How can a binder grip a surface where small hydrophobic patches lie among charged side chains and exposed backbone? That is the problem posed by this site, formed mostly of helices and loops, on a BrxA/BrxB family bacilliredoxin from Bacilli.

Target sequence: MVYDSPIFLEIIQPMRKELTEIGFQELRSSDDVESAFAEKGITLCVVNSICGCAAGIARPAVAQAIAEGPKPDHMVTVFAGQDVEATQKARTYFKGYAPSSPSIAVLKDGNFVTLIERQQIEGHTTDDVKQKVQHALSQVQ

Starting nanobody: QVQLVESGGALVQPGGSLRLSCAASGFTISGKVARWYRQAPGKEREWVAGMLPGSKYISYEDSVKGRFTISRDDARNTVYLQMNSLKPEDTAVYYCNVFNRREYWGQGTQVTVSS

Computed backbone of the complex, before any changes:
């Protein structure tokens, strides 16, 4: 991975924007994650990624779920491979799950609830993943 | 001051049509998710329709699909809900919701479908 290449950063920026433009807050540090995950209410956290299933499935599915179903109280994202410190910190909350990206986590009142892992995203339809997100959010209402 | 204001609610006979408007002031709706909800007496508020910025994705609750159309006019800073083939069960207060990071709600407009 070419970390600081201007061309690579230009490729990454649109992937960040897909989530930030609909209200996701990017978490760039371990402290950002600690603060965000401590919030009361329902938190939806996307572990963003450069991979094709993030672009073709995970990000669209999350956006569509938010257009239709319950809005979480907080929407946050960490970018795997780019914001390494934040991603590693977020993963310490996802007890029982190996690291995977893309992935989609739900927390309630500071407590981790569930993770939709890469294997539940890759090779599945956007509609399937949208429904998994909506289901996870509905279960913690 | 920032607000969303719904209008167009009325009393209408079954089979009739209404167009609801949701005008934003103090902020722009461009780039934001737009949704309509409704709340019937004695029931919880339910989602009716939603659309992503730029009308890239539009979706409807099953009971209104094919009868209701959500749309937006970013130049007029307004979201719409066209409601056709109205039924008595569509009777509710209809609420507009717009967001990206901050969430905005309107005060609601009453739609009553009755003979």
């Amino acid at each position: 991975m070419v970390y600081d290449s201007p061309i690579f950063l230009e490729i990454i920026q649109p992937m960040r924007k897909e989530l930030t433009e609909i209200g996701f807050q990017e978490l760039r540090s371990s402290d950002d994650v600690e603060s965000a995950f401590a919030e009361k209410g329902i938190t939806l956290c996307v572990v963003n990624s450069i991979c094709g299933c993030a672009a073709g499935i995970a990000r669209p599915a999350v956006a569509q779920a938010i257009a239709e179903g319950p809005k979480p109280d907080h929407m946050v994202t960490v970018f795997a491979g780019q914001d390494v410190e934040a991603t590693q910190k977020a993963r310490t909350y996802f007890k029982g799950y190996a690291p995977s990206s893309p992935s989609i986590a739900v927390l309630k009142d500071g407590n981790f609830v569930t993770l939709i892992e890469r294997q539940q995203i890759e090779g599945h339809t956007t509609d399937d993943v949208k429904q998994k997100v909506q289901h996870a959010l509905s279960q913690v209402q | 001051q920032v607000q969303l204001v719904e209008s167009g609610g009325a009393l209408v006979q079954p089979g009739g049509s209404l167009r609801l408007s949701c005008a934003a002031s103090g902020f722009t709706i461009s780039g934001k998710v737009a949704r309509w909800y409704r709340q019937a007496p004695g029931k919880e508020r339910e989602w009716v329709a939603g659309m992503l910025p730029g009308s890239k994705y539009i979706s409807y609750e099953d009971s209104v699909k094919g009868r209701f159309t959500i749309s937006r006019d970013d130049a007029r800073n307004t979201v719409y809900l066209q409601m056709n083939s109205l039924k008595p069960e569509d009777t509710a207060v209809y609420y507009c919701n717009v967001f990206n990071r901050r969430e905005y709600w309107g005060q609601g407009t009453q739609v009553t479908v009755s003979s």

All structures and binding outcomes here are computed predictions, not measurements. Numbering is sequential along each chain, and residues belong to the binder unless marked as the target's.

## Trial 1

In CDR3, R101 rests against target G23. What does R to Q at position 101 do?

Result: The variant is predicted to bind more weakly, so the starting design stays. No reliable pose emerges to explain why.

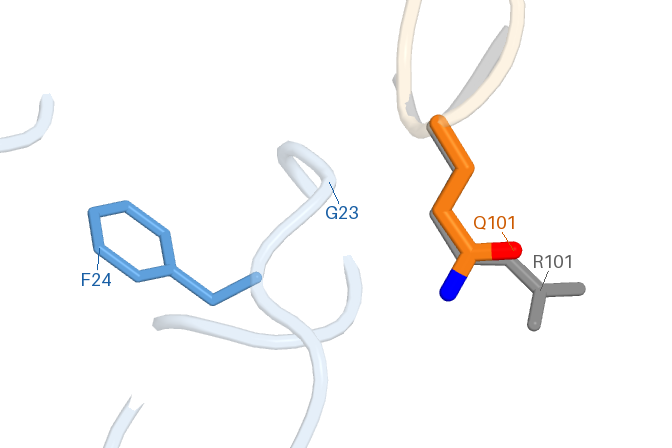
R to Q at position 101 near target G23 and F24, with old side chains gray, new ones orange and target residues blue. These views use one predicted model apiece and draw its polar contacts as dashes; the text follows the consensus of the predictions, so the two can differ.

## Trial 2

G31 in CDR1 only grazes target E21. What follows from G to N at position 31?

Result: The modelled interface improves, and N31 is kept. It still only grazes target E21, but N100 and R101 gain hydrogen bonds to the backbone of target E21 and F24, respectively, suggesting an indirect benefit.

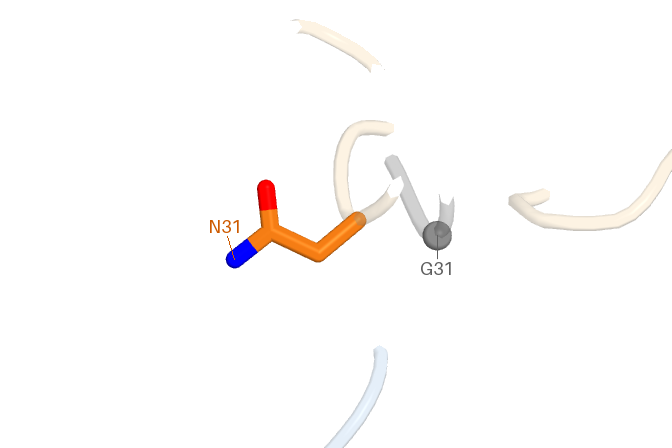
G to N at position 31, with no target residue close enough to draw.

## Trial 3

L52 contacts target A63 and A67, F99 meets target I66, K71 and M75, and E103 touches target K71. How do L to F at position 52, F to H at position 99 and E to F at position 103 fare?

Result: Together they are predicted to weaken binding greatly and are dropped. Without a dependable pose, no single change can be blamed.

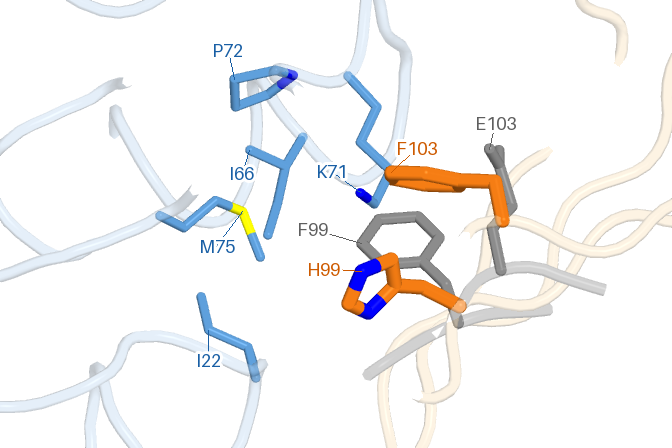
F to H at position 99 and E to F at position 103, overlaid on the earlier pose near target I66, K71 and M75.

## Trial 4

L52 lies against target A63 and A67, and S59 hydrogen-bonds to target E68. R101 touches target G23 and Q25 and bonds to target F24's backbone. What about L to W at position 52, S to R at position 59 and R to S at position 101?

Result: The modelled interaction gets much weaker, and none is kept. The pose is uncertain, though crowding or lost hydrogen bonds could contribute.

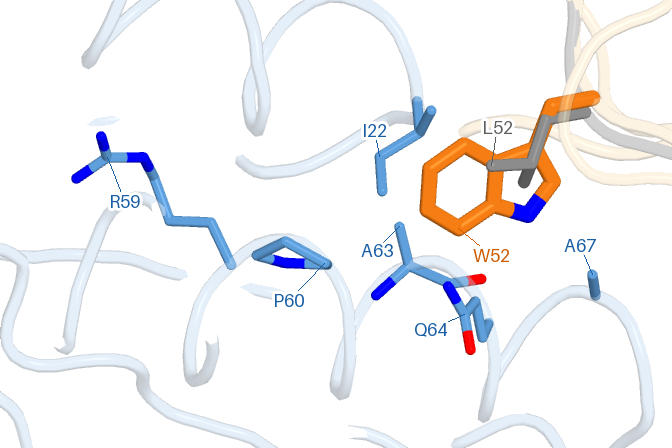
L to W at position 52, overlaid on the earlier pose near target A63, Q64 and A67.

## Trial 5

N100 hydrogen-bonds to target E21's backbone and touches target I22. What does N to E at position 100 do?

Result: The modelled interface deteriorates sharply, so N100 stays. No reliable pose emerges, but a new negative charge might be repelled by target E21.

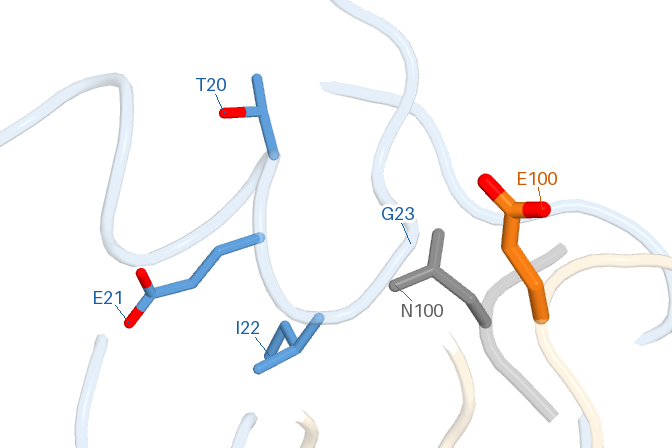
N to E at position 100 near target E21, I22 and G23.

## Trial 6

R35 hydrogen-bonds to target I66's backbone and touches target A67, while F99 meets target I66, K71 and M75. How do R to K at position 35 and F to I at position 99 fare?

Result: The variant is predicted to bind much more tightly and becomes the best design so far. K35 bonds to the backbone of target I66 and G69, Y37 also bonds to the latter, and I99 touches only target K71. The smaller side chains may let hydrogen-bond donors settle against the helix end, though neither change is tested alone.

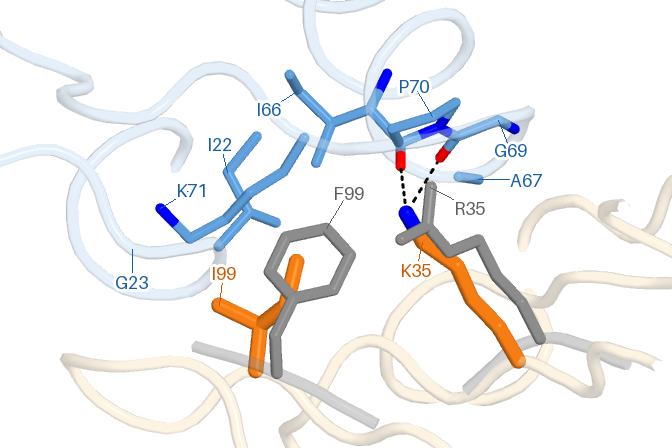
R to K at position 35 and F to I at position 99 near target I66, G69 and K71.

## Trial 7

S30 has no lasting target contact, and V33 touches target I22. What comes of S to K at position 30 and V to I at position 33?

Result: Predicted binding is essentially unchanged, and neither is adopted. I33 reaches target I22, I66 and A67, but losses elsewhere, including K56's salt bridge to target E21, may offset the added packing.

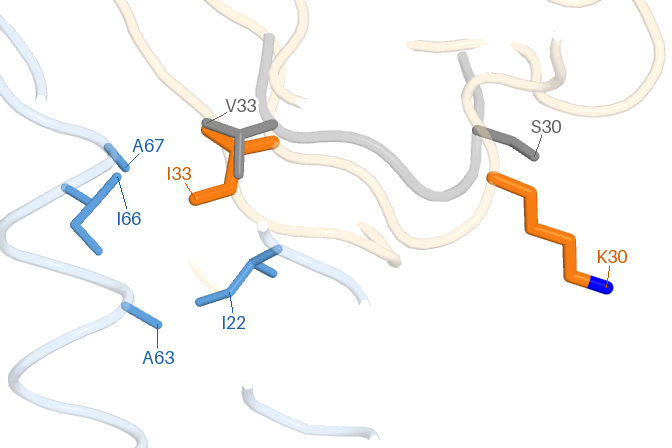
S to K at position 30 and V to I at position 33, with target I22, I66 and A67.

## Trial 8

R102 makes no consistent contact with the target. What does R to N at position 102 do?

Result: This is predicted to weaken binding, so R102 stays. Asparagine makes no consistent contact either, leaving the loss unexplained.

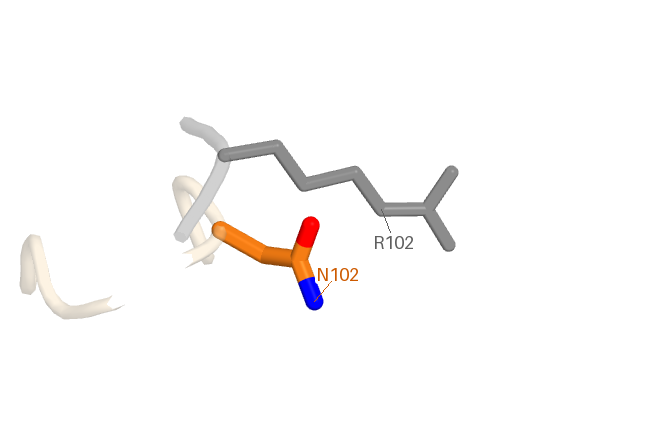
R to N at position 102, with no target residue close enough to draw.

## Trial 9

G50 grazes target A67, and R101 grazes target G23. Y57 lies against target Q64, A67 and E68 and hydrogen-bonds to target E68 and K130. What about G to M at position 50, Y to S at position 57 and R to Q at position 101?

Result: The modelled interaction gets far weaker, and all are dropped. The pose is unresolved, and losing tyrosine's reach is only one possible cause.

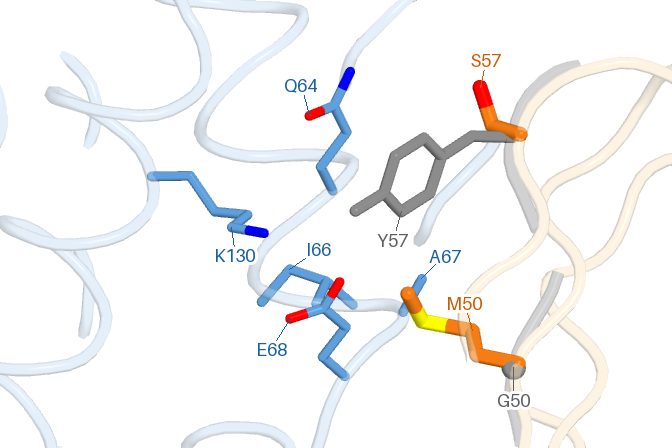
G to M at position 50 and Y to S at position 57, overlaid on the earlier pose near target A67, E68 and K130.

## Trial 10

A34 has no lasting target contact. What follows from A to V at position 34?

Result: The modelled interface deteriorates, so A34 stays. Valine also stays clear of the target, while V33 and R101 gain packing, so the contacts do not explain the loss.

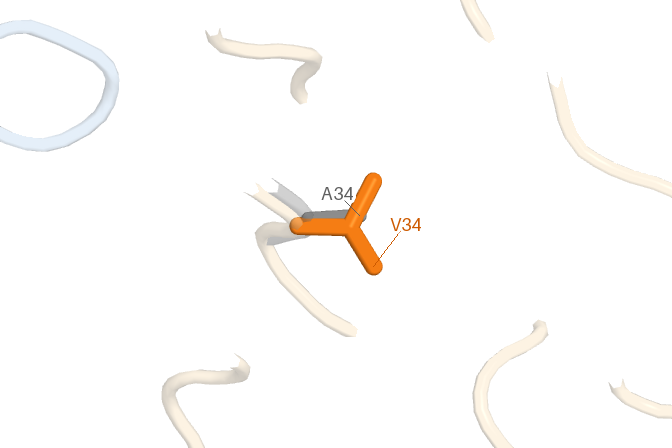
A to V at position 34, with no target residue close enough to draw.

## Trial 11

P53 in CDR2 sits against target E21 and I22. How does P to L at position 53 fare?

Result: The variant is predicted to bind much more weakly and is dropped. Leucine loses those contacts, and K35 and Y37 lose their bonds to target G69. Proline's rigid ring may shape the loop so that the wider interface fits.

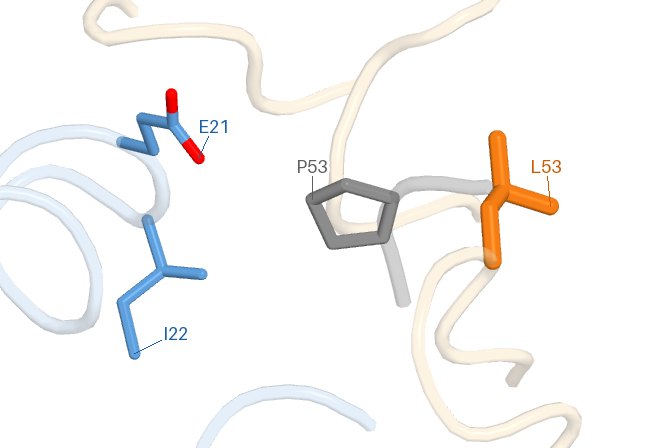
P to L at position 53 near target E21 and I22.

## Trial 12

V33 touches target I22, and I99 touches target K71. What do V to E at position 33 and I to F at position 99 do?

Result: The pair is predicted to weaken binding greatly and is discarded. There is no trustworthy pose, but burying a charge against target I22 could be costly, as could restoring phenylalanine.

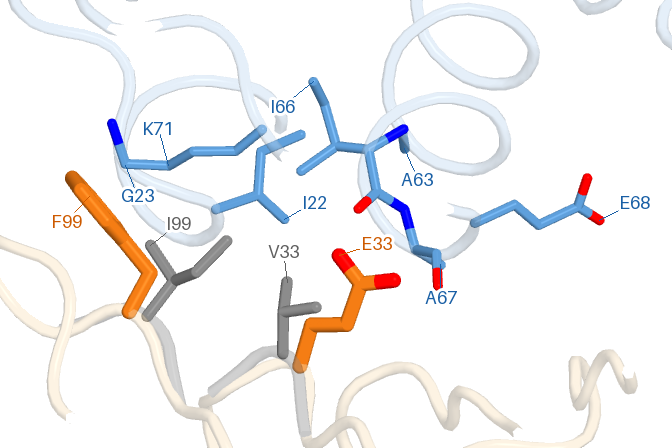
V to E at position 33 and I to F at position 99, overlaid on the earlier pose near target I22 and K71.

## Trial 13

K35 bonds to the backbone of target I66 and G69, Y57 bonds to target E68 and K130, and I99 touches target K71. What about K to R at position 35, Y to H at position 57 and I to V at position 99?

Result: The modelled interface deteriorates severely, and none is kept. The pose is uncertain, but both sets of hydrogen bonds may be disturbed.

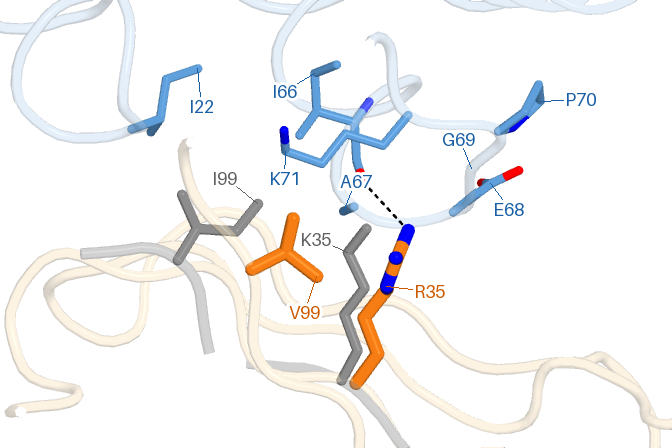
K to R at position 35 and I to V at position 99 near target I66, G69 and K71.

## Trial 14

K35 bonds to target I66 and G69, while L52 contacts target A63, Q64 and A67. How do K to W at position 35 and L to Y at position 52 fare?

Result: The modelled interaction gets much weaker, so both are dropped. No dependable pose emerges, and the rings may be too bulky against this helix.

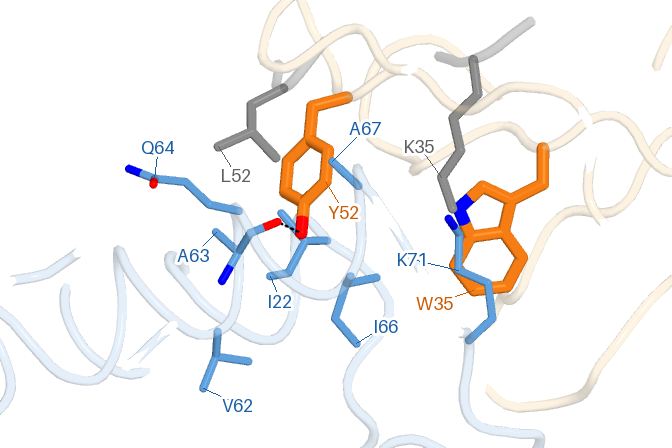
K to W at position 35 and L to Y at position 52 near target A63, I66 and A67.

## Trial 15

S30 and K32 lack lasting target contacts, and V33 touches target I22. What comes of S to K at position 30, K to Y at position 32 and V to I at position 33?

Result: The combination is predicted to strengthen binding and becomes the best design so far. I33 spans target I22, I66 and A67, while N31 gains packing against target E21 and N100 bonds to that residue's backbone. Only Y32 distinguishes this from trial 7, so it tips the balance in this setting. Like K30, it has no lasting target contact, and it may act through loop shape.

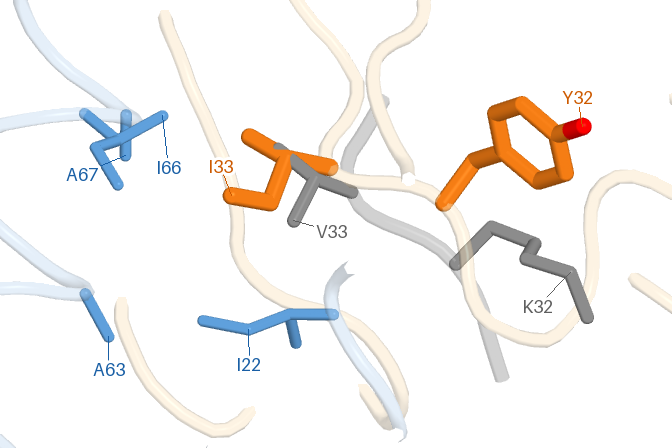
K to Y at position 32 and V to I at position 33, with target I22, I66 and A67.

## Trial 16

N31 now rests against target E21. What does N to L at position 31 do?

Result: The variant is predicted to bind far more weakly, so N31 stays. Leucine still touches target E21, but a polar amide may suit that charged neighbour better.

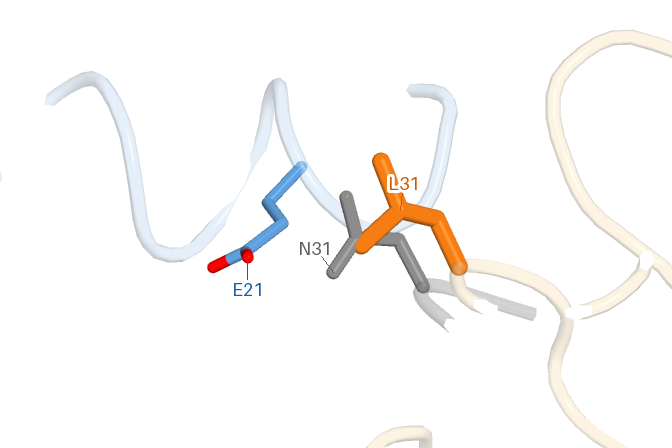
N to L at position 31 near target E21.

## Trial 17

Y57 lies against target Q64 and E68 and hydrogen-bonds to target E68 and K130. What follows from Y to Q at position 57?

Result: The modelled interface deteriorates greatly, so Y57 stays. No reliable pose emerges, but glutamine probably cannot match tyrosine's broad ring and far-reaching hydroxyl.

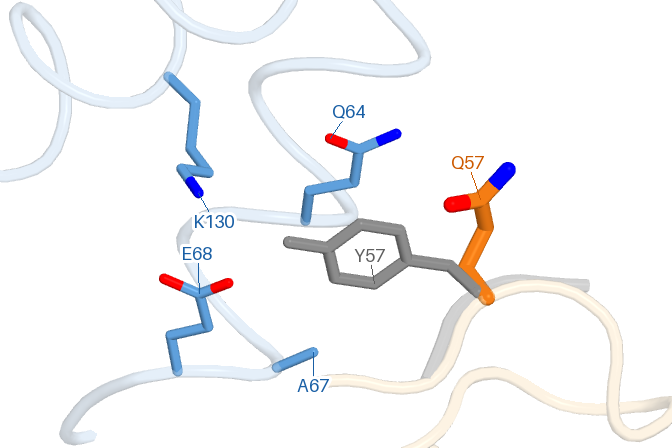
Y to Q at position 57, overlaid on the earlier pose near target Q64, E68 and K130.

## Trial 18

N100 bonds to the backbone of target E21 and G23 and touches target I22. How does N to S at position 100 fare?

Result: The modelled interaction gets weaker, so N100 stays. S100 still bonds to target E21 and, through its own backbone, target G23, and E103 gains a salt bridge to target K71. Lost packing at positions 31, 53, 100 and 101 may outweigh that gain.

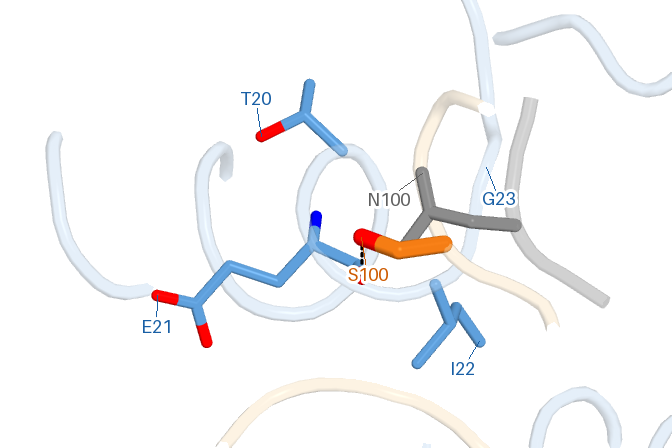
N to S at position 100 near target E21, I22 and G23.

## What the target wants

The overall best design comes from trial 15 and is predicted to bind much more tightly than the start, with a confidently modelled interface. Its new residues are K30, N31, Y32, I33, K35 and I99.

Final sequence: QVQLVESGGALVQPGGSLRLSCAASGFTIKNYIAKWYRQAPGKEREWVAGMLPGSKYISYEDSVKGRFTISRDDARNTVYLQMNSLKPEDTAVYYCNVINRREYWGQGTQVTVSS

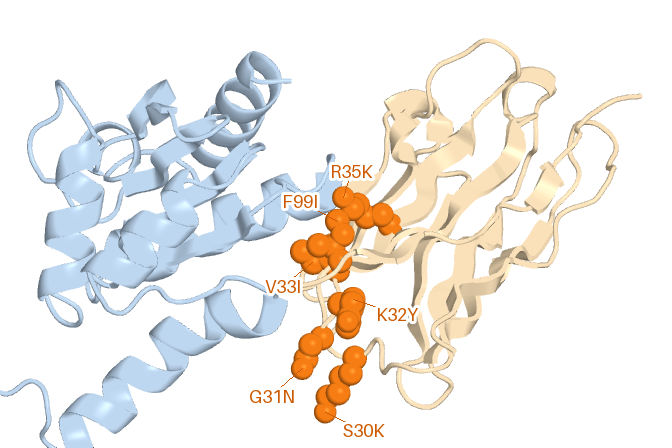
The final complex, with the target pale blue, the binder pale orange and side chains that differ from the start as orange spheres.

The predictions favor hydrogen bonds to exposed target backbone: K35 and Y37 around target I66 and G69, and N100 at target E21 and G23. They favor tyrosine at position 57, which joins W47 and S59 around target E68, and polar N31 beside target E21.

For packing, the favored design uses modest nonpolar side chains: I33, L52 and P53 over the patch of target I22, A63, I66 and A67, and I99 against target K71. Residues without lasting contact matter too, with Y32, A34 and R102 preferred.

The predictions argue against glutamate or serine at position 100, leucine at 31 or 53, and glutamine at 57 or 101. Large rings at 35 or 52 and a negative charge at 33 also look unfavorable, though that evidence comes only from combined changes.